User: What surface does this antibody Fv cover on its target, hydroxymethylglutaryl-CoA reductase from a Chloroflexota bacterium?

Target, possibly one domain: MLLIPPALLSKLYVKGSLNCSPENSEFKLKNVLAPSTIIGFEKVEVDGAPYPLDKVLLSKKNSVRLAASVTPQAPFLLNINEEVKVTLEGLKLSPGFHRIALHLESKEVGEVEIPVEDTVWES

Starting Fv: VH: EVKLHQSGAELVNPGASVKISCKAPGYSFTSSWMEWVKQRPGHGLEWIGEIYPRSGRTNYNEKFKDKATFTADTSSNTAYMQLSSLTSDDSAVYYCAKDLFLYWGQGTTVTVSS VL: DIELTQSPSSMYASLGERVTITCKASQDIISFLNWFQQKPGKSPKTLIYHASFLFDGVPSRFSGSGSGQDYSLIISSLEFEDMGIYYCLQIFTEPFTFGGGTKLELK

In silico complex, binder last:
């Protein structure tokens, strides 16, 4: 099975966008690779531990969806050059280096793992 | 739509250095990699490498790692490529590109005098 | 490095003709292949991304197809403004590499 290189998928992450507010953590992705019809999320990991999909929000423009609500029948479209904000509700990240992984399925490219690696700074 | 503006043509002496600039819109500059490409007649298009302007992280094509140096200035939304130890083989049109080559600058012609 | 072999290197075609340009990769690149048009004295312009998706503002007479190692750019009905050089590019793995180009001229 031929896998999409992690280095290529890491280019979707908008570096420096990992940010912690008092209630949430969030980051941005920008689709520079291919049109993506996201038909499901398999899991989201934070520093190697699973994070509940019903606490993961996907925002673009004025639209907000739960990752848990994304199905083949109710897909999430992310066109070329579109940005999406990913919000992890209730996640408080300590200052320092963190790894987040999004495991999802795209209708066009299949199963993908999007790595998000960055440093949260003391505010 | 991302509009990229490059610095003007350069006529330079062998052995010298030249620095080419590429300005992007602020909303675009820090959100993705900036790519650099060389085009010579008879040699097609060659990827030189890339820089992530927000972090300054670079990836070079091994062929060019001793020739090209990338920098970026986020306050002016401008990326730079410096070419060193110029020879006639460095005479080319150089492009910046963004969002994995979806958008291209207008090109900068570098001519190394013989 | 992934080698992209374009065919033909040049061709002549008549207005209204269907034109097909091919790009063969030295390995499977999972459709991470883009097509560009370059007119004389101009920078490249994106036509197709991810093998088959039309970039914004590109006329619908352009289309792309293929998967694995074999890709094609198709112009359904050639127009005068389509003269120029066409390049494929793989973005699957670094170093990113271009095909050698296909020069399209009016017959």
């Amino acid at each position: 099975m031929l896998l999409i290189p992690p280095a290529l998928l890491s280019k979707l992450y908008v570096k420096g966008s990992l940010n912690c507010s008092p209630e949430n953590s969030e980051f941005k992705l920008k689709n520079v690779l291919a049109p993506s019809t996201i038909i499901g999320f398999e899991k989201v990991e934070v520093d190697g531990a699973p994070y509940p999909l019903d606490k993961v929000l996907l925002s673009k423009k004025n639209s907000v969806r739960l990752a848990a609500s994304v199905t083949p029948q109710a897909p999430f479209l992310l066109n070329i050059n579109e940005e999406v904000k990913v919000t992890l509700e209730g996640l408080k990240l300590s200052p320092g280096f963190h790894r987040i992984a999004l495991h999802l399925e795209s209708k066009e490219v299949g199963e993908v793992e999007i790595p998000v690696e960055d440093t949260v700074w003391e505010s | 739509e991302v509009k990229l503006h490059q610095s003007g043509a350069e006529l330079v002496n062998p052995g010298a250095s030249v620095k080419i600039s590429c300005k992007a819109p602020g909303y675009s500059f820090t959100s993705s990699w900036m790519e650099w490409v060389k085009q010579r007649p008879g040699h097609g298009l060659e990827w030189i490498g890339e820089i992530y302007p927000r972090s300054g992280r670079t990836n070079y094509n091994e062929k060019f790692k001793d020739k090209a140096t990338f920098t970026a200035d986020t306050s002016s939304n401008t990326a730079y490529m410096q070419l060193s130890s110029l020879t006639s083989d460095d005479s080319a049109v150089y492009y910046c590109a963004k969002d994995l080559f979806l958008y291209w600058g207008q090109g900068t012609t570098v001519t190394v005098s013989s | 490095d992934i080698e992209l072999t374009q065919s033909p290197s040049s061709m002549y075609a008549s207005l209204g003709e269907r034109v097909t340009i091919t790009c063969k990769a030295s390995q499977d690149i999972i459709s991470f292949l883009n097509w560009f048009q370059q007119k004389p004295g101009k920078s490249p312009k994106t036509l197709i991304y991810h093998a088959s998706f039309l970039f914004d503002g590109v006329p619908s007479r352009f289309s792309g197809s293929g998967s694995g190692q074999d890709y094609s750019l198709i112009i359904s009905s050639l127009e005068f403004e389509d003269m120029g050089i066409y390049y494929c590019l793989q973005i699957f793995t670094e170093p990113f590499t271009f095909g050698g180009g296909t020069k399209l001229e009016l017959k």

Reply: It covers hydrophobic patches around L2 to L8, V32 to P35 and I80, along with three lysines, K11, K15 and K30. Target residues have no prefix, H: and L: mark the heavy and light chains, and numbering is sequential along each. All structures and outcomes here are computed, with nothing measured.

User: What does H:D99Y with L:F96M do?

Reply: It is predicted to be very harmful. H:D99, in CDR-H3, forms a salt bridge with K30 and rests against V32, while L:F96 only grazes K11. The mutant has no reliable pose, so losing the charge is only a plausible cause.

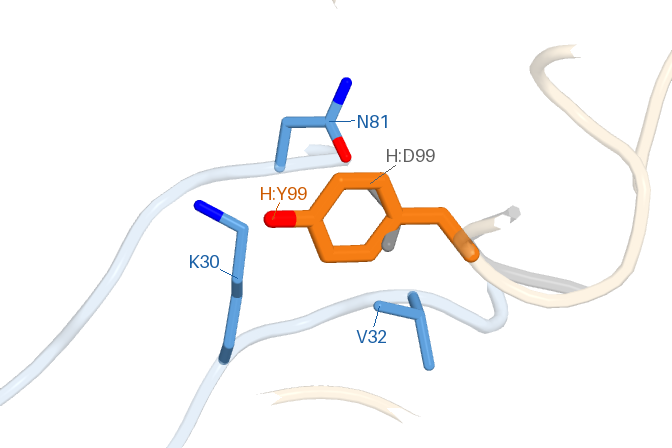
H:D99Y near K30, V32 and N81, with old side chains gray, new ones orange and target residues blue. Only one of the repeated predictions is pictured each time, with dashes for its possible hydrogen bonds; the discussion ignores those that don't recur across predictions.

User: And H:Y52D with H:D99F?

Reply: The calculation strongly disfavors it, again without a trustworthy pose. It removes both the K30 salt bridge and the CDR-H2 tyrosine that lies against K15 and hydrogen-bonds to its backbone. Either loss could matter.

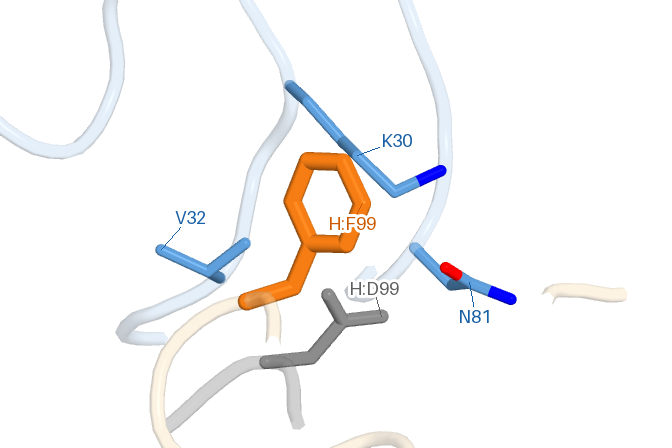
H:D99F beside K30, V32 and N81.

User: What about H:S28D with L:F92M?

Reply: This is predicted to be harmless, with no real gain, so the start remains the incumbent. H:D28 turns a glancing contact with K30 into a salt bridge, but H:S31 loses its hydrogen bond there, perhaps an even trade. Methionine covers P5 as phenylalanine does.

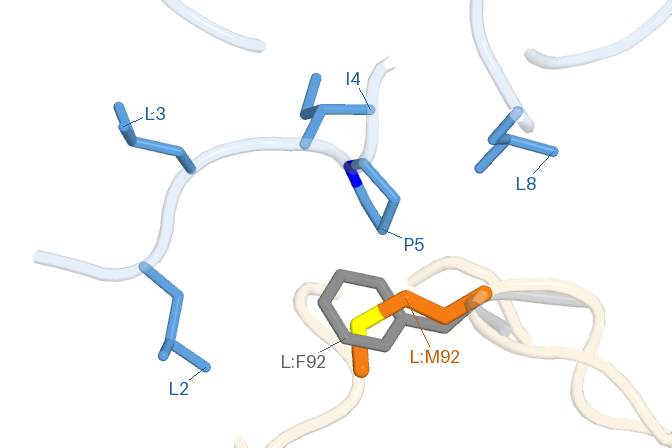
L:F92M with target residues L2 to P5 and L8.

User: How does H:W33P with L:F92Y fare?

Reply: It is expected to hurt. L:Y92 keeps P5 and adds a hydrogen bond to the backbone of target L3, but proline in CDR-H1 gives up tryptophan's packing on K11. That lost surface may outweigh the new bond.

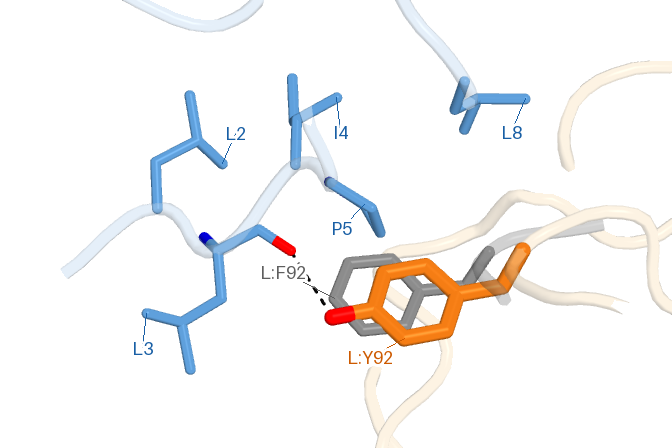
L:F92Y with target residues L2 to P5 and L8.

User: Suppose we combine H:L100F and L:Y49M.

Reply: That is predicted to weaken binding. H:F100 adds L8 to leucine's contacts with K11, V32 and L33, but methionine at framework position L:49 keeps only I80, dropping A34 and P35. Nearby, H:D99 loses V32, so the larger ring may disturb its neighbors.

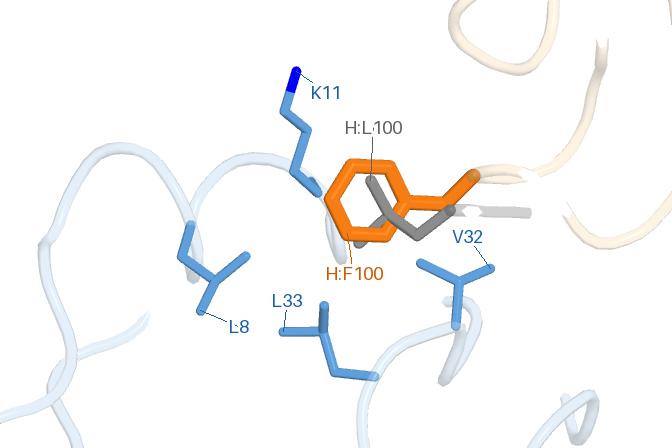
H:L100F among L8, K11, V32 and L33.

User: What happens with H:Y52Q and L:Y49R?

Reply: The pair is predicted to strengthen binding and becomes the incumbent. L:R49 also gives up A34 and P35, but hydrogen-bonds to the V32 backbone, which methionine's side chain cannot do. H:Q52 loses tyrosine's backbone bond yet stays against K15, joined by H:R54 and H:S55, and H:R57 no longer sits near that like charge. Either replacement could be responsible.

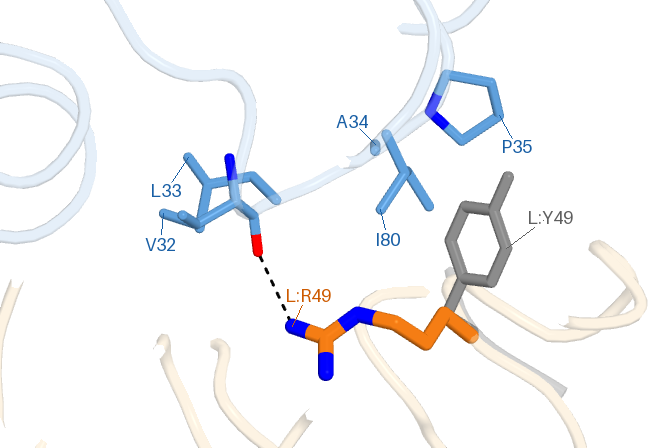
L:Y49R alongside V32 to P35 and I80.

User: On that incumbent, what about H:L100P with H:Y103F?

Reply: It is expected to hurt badly, and no dependable pose emerges. Proline removes the leucine touching K11, V32 and L33 and may distort CDR-H3, while phenylalanine lacks the hydroxyl suited to hydrogen bonding with N81.

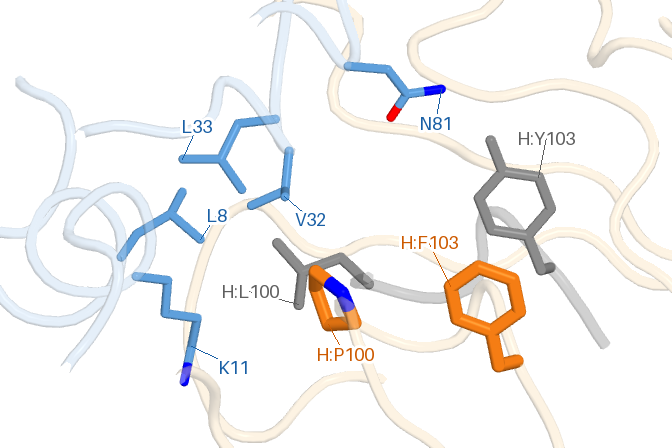
H:L100P and H:Y103F with L8, K11, V32, L33 and N81.

User: And L:I30L with L:S31N, in CDR-L1?

Reply: These are predicted to be helpful, and both are carried forward. Isoleucine touches only target L2, whereas leucine reaches L2, L3 and I4. Position L:31 makes no lasting contact either way, so the leucine's fit is the likelier explanation.

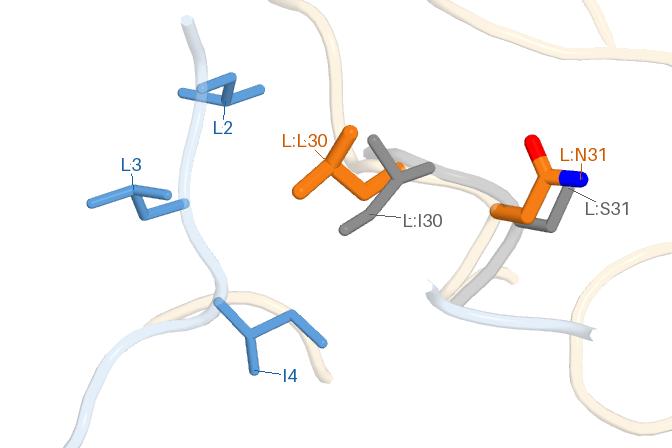
L:I30L and L:S31N by target L2, L3 and I4.

User: What does L:L30I with L:F32Y do?

Reply: It is predicted to weaken binding sharply. Isoleucine retreats to target L2 alone, and L:Y32 keeps I4 and L8 but loses L33. A hydroxyl may suit that greasy patch poorly, though its effect isn't isolated.

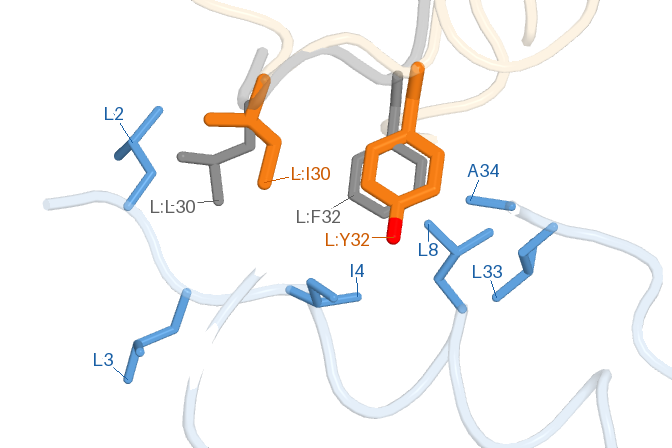
L:F32Y and L:L30I near target L2 to I4, L8 and L33.

User: What if H:Q52Y accompanies L:L30I?

Reply: This double reversion is strongly disfavored by the calculation. Tyrosine regains its bond to the K15 backbone, but H:R54 and H:S55 lose their packing on K15. Isoleucine touches target L2 and I4 but misses L3, as it does alongside L:F32Y, which hints that leucine's reach matters.

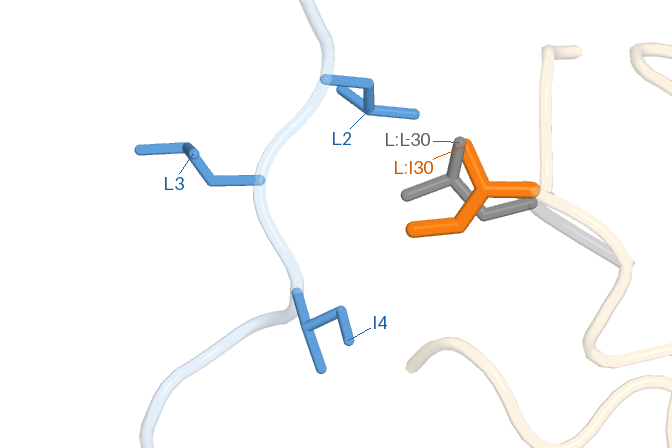
L:L30I facing target L2, L3 and I4.

User: How about H:S55D with L:F92W?

Reply: The mutant is predicted to be harmful. H:D55 adds a salt bridge to its K15 contact, while tryptophan keeps P5 and trades target L2 for I4. L:D28 loses L2 and L:L30 loses I4, suggesting that the bulky ring crowds CDR-L1.

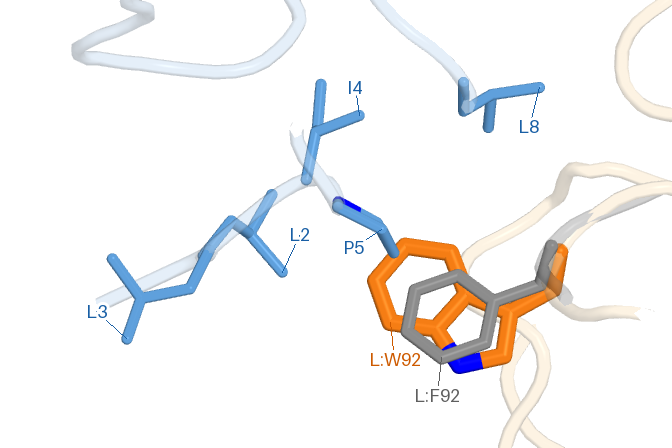
L:F92W with target residues L2 to P5 and L8.

User: And H:R57E with L:S52D?

Reply: They are expected to help, and the mutant becomes the incumbent. Neither position touches the target steadily before or after, and H:L102 regaining I80 hardly explains the result. A more negative binder may suit this lysine-rich surface at a distance.

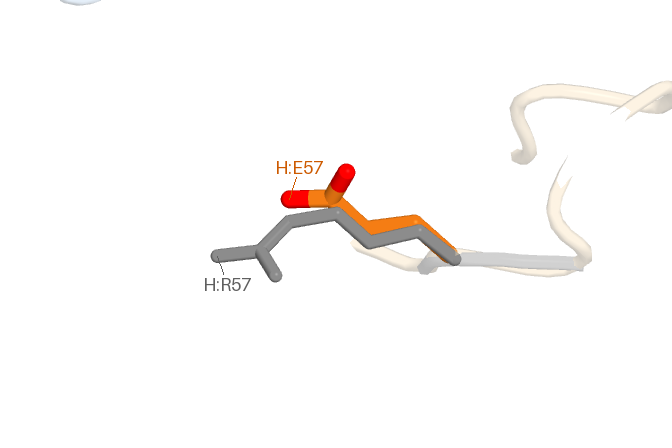
H:R57E, with no target residue close enough to draw.

User: What about H:D99A with L:F55V?

Reply: This is predicted to be very harmful. Alanine loses the K30 salt bridge and only brushes V32. Valine loses phenylalanine's faint touch on I80, and H:L102 lets go of I80 too. Small and aromatic substitutes at H:99 all accompany large predicted losses, pointing to the charge, although none comes alone.

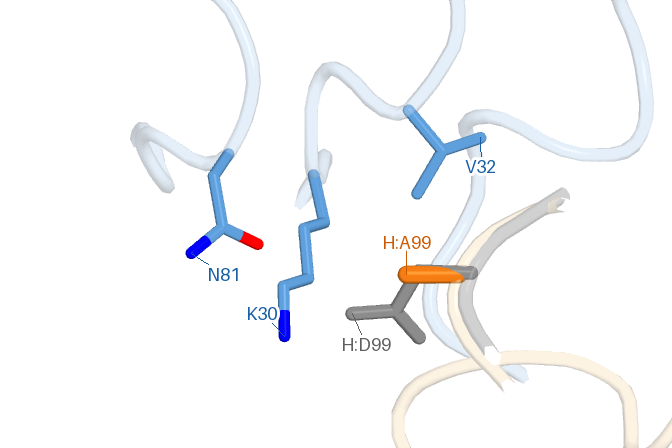
H:D99A beside K30, V32 and N81.

User: How does H:S32L with H:W33Y turn out?

Reply: It is expected to hurt considerably. Serine only skims K11 and V32, whereas leucine presses on L33, and tyrosine adds L33 to tryptophan's K11 contact. But the pose shifts, costing the H:S31 bond to K30 and H:L100's packing on K11. The bulk at H:32 may force that movement.

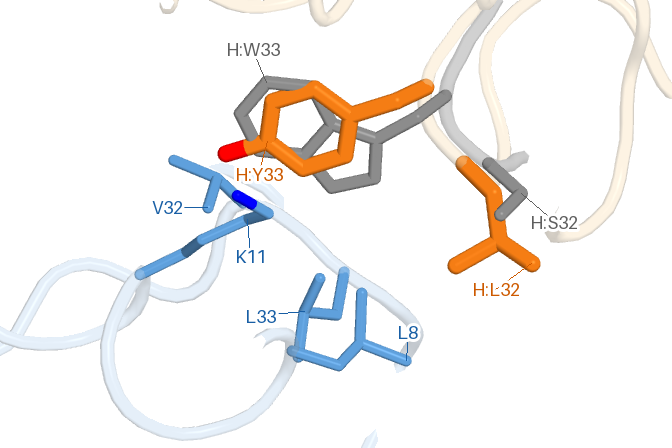
H:W33Y and H:S32L near L8, K11, V32 and L33, with the old binder laid onto the new pose.

User: And H:S32G with H:Q52T?

Reply: The calculation disfavors this pair. Glycine merely grazes V14, and threonine stays against K15, as glutamine does. H:R54 moves from K15 to G16, H:E57 gains a salt bridge with K15, and H:L100 loses L33. These mixed changes don't clearly explain the outcome.

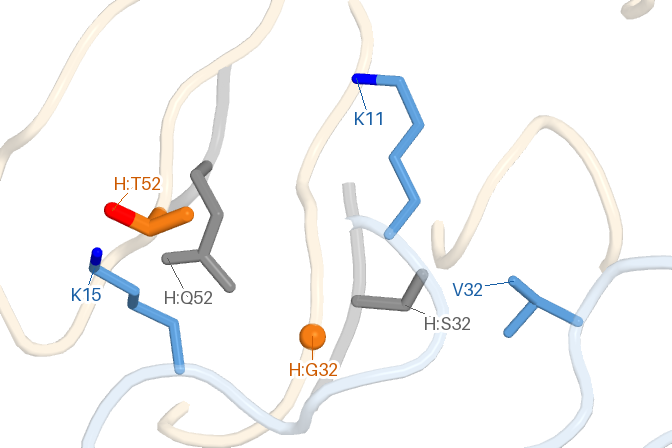
H:Q52T and H:S32G near K11, K15 and V32.

User: Which design is best overall, and what does this target want?

Reply: The best carries H:Y52Q, H:R57E, L:I30L, L:S31N, L:Y49R and L:S52D. It has a confidently modelled interface and is predicted to bind far better than the start.

Its sequence: VH: EVKLHQSGAELVNPGASVKISCKAPGYSFTSSWMEWVKQRPGHGLEWIGEIQPRSGETNYNEKFKDKATFTADTSSNTAYMQLSSLTSDDSAVYYCAKDLFLYWGQGTTVTVSS VL: DIELTQSPSSMYASLGERVTITCKASQDILNFLNWFQQKPGKSPKTLIRHADFLFDGVPSRFSGSGSGQDYSLIISSLEFEDMGIYYCLQIFTEPFTFGGGTKLELK

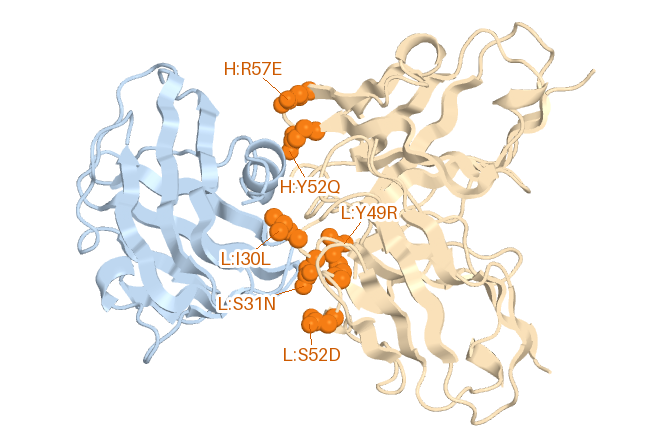
The final complex, target pale blue and binder pale orange, with side chains that differ from the start as orange spheres.

The predictions favor keeping acids opposite two lysines: H:D99 at K30, and H:E50 and L:E94, which are never varied, at K11. They favor hydrophobic cover from H:W33 on K11, H:L100 on V32 and L33, L:L30 on target L2 to I4, and L:F32 on I4, L8 and L33. At L:92, phenylalanine or methionine appears to suit P5. Polar contacts complete the interface, with H:Q52 against K15, L:R49 bonding to the V32 backbone and H:Y103 to N81.

Since replacements come in pairs, individual preferences are inferences. The predictions argue against neutralizing H:99, proline at H:33 or H:100, returning to isoleucine at L:30, and extra bulk at H:32, H:100 or L:92. Added negative charge just outside the interface looks favorable, but no mutant with a new salt bridge to K15 or K30 is predicted to improve on its incumbent.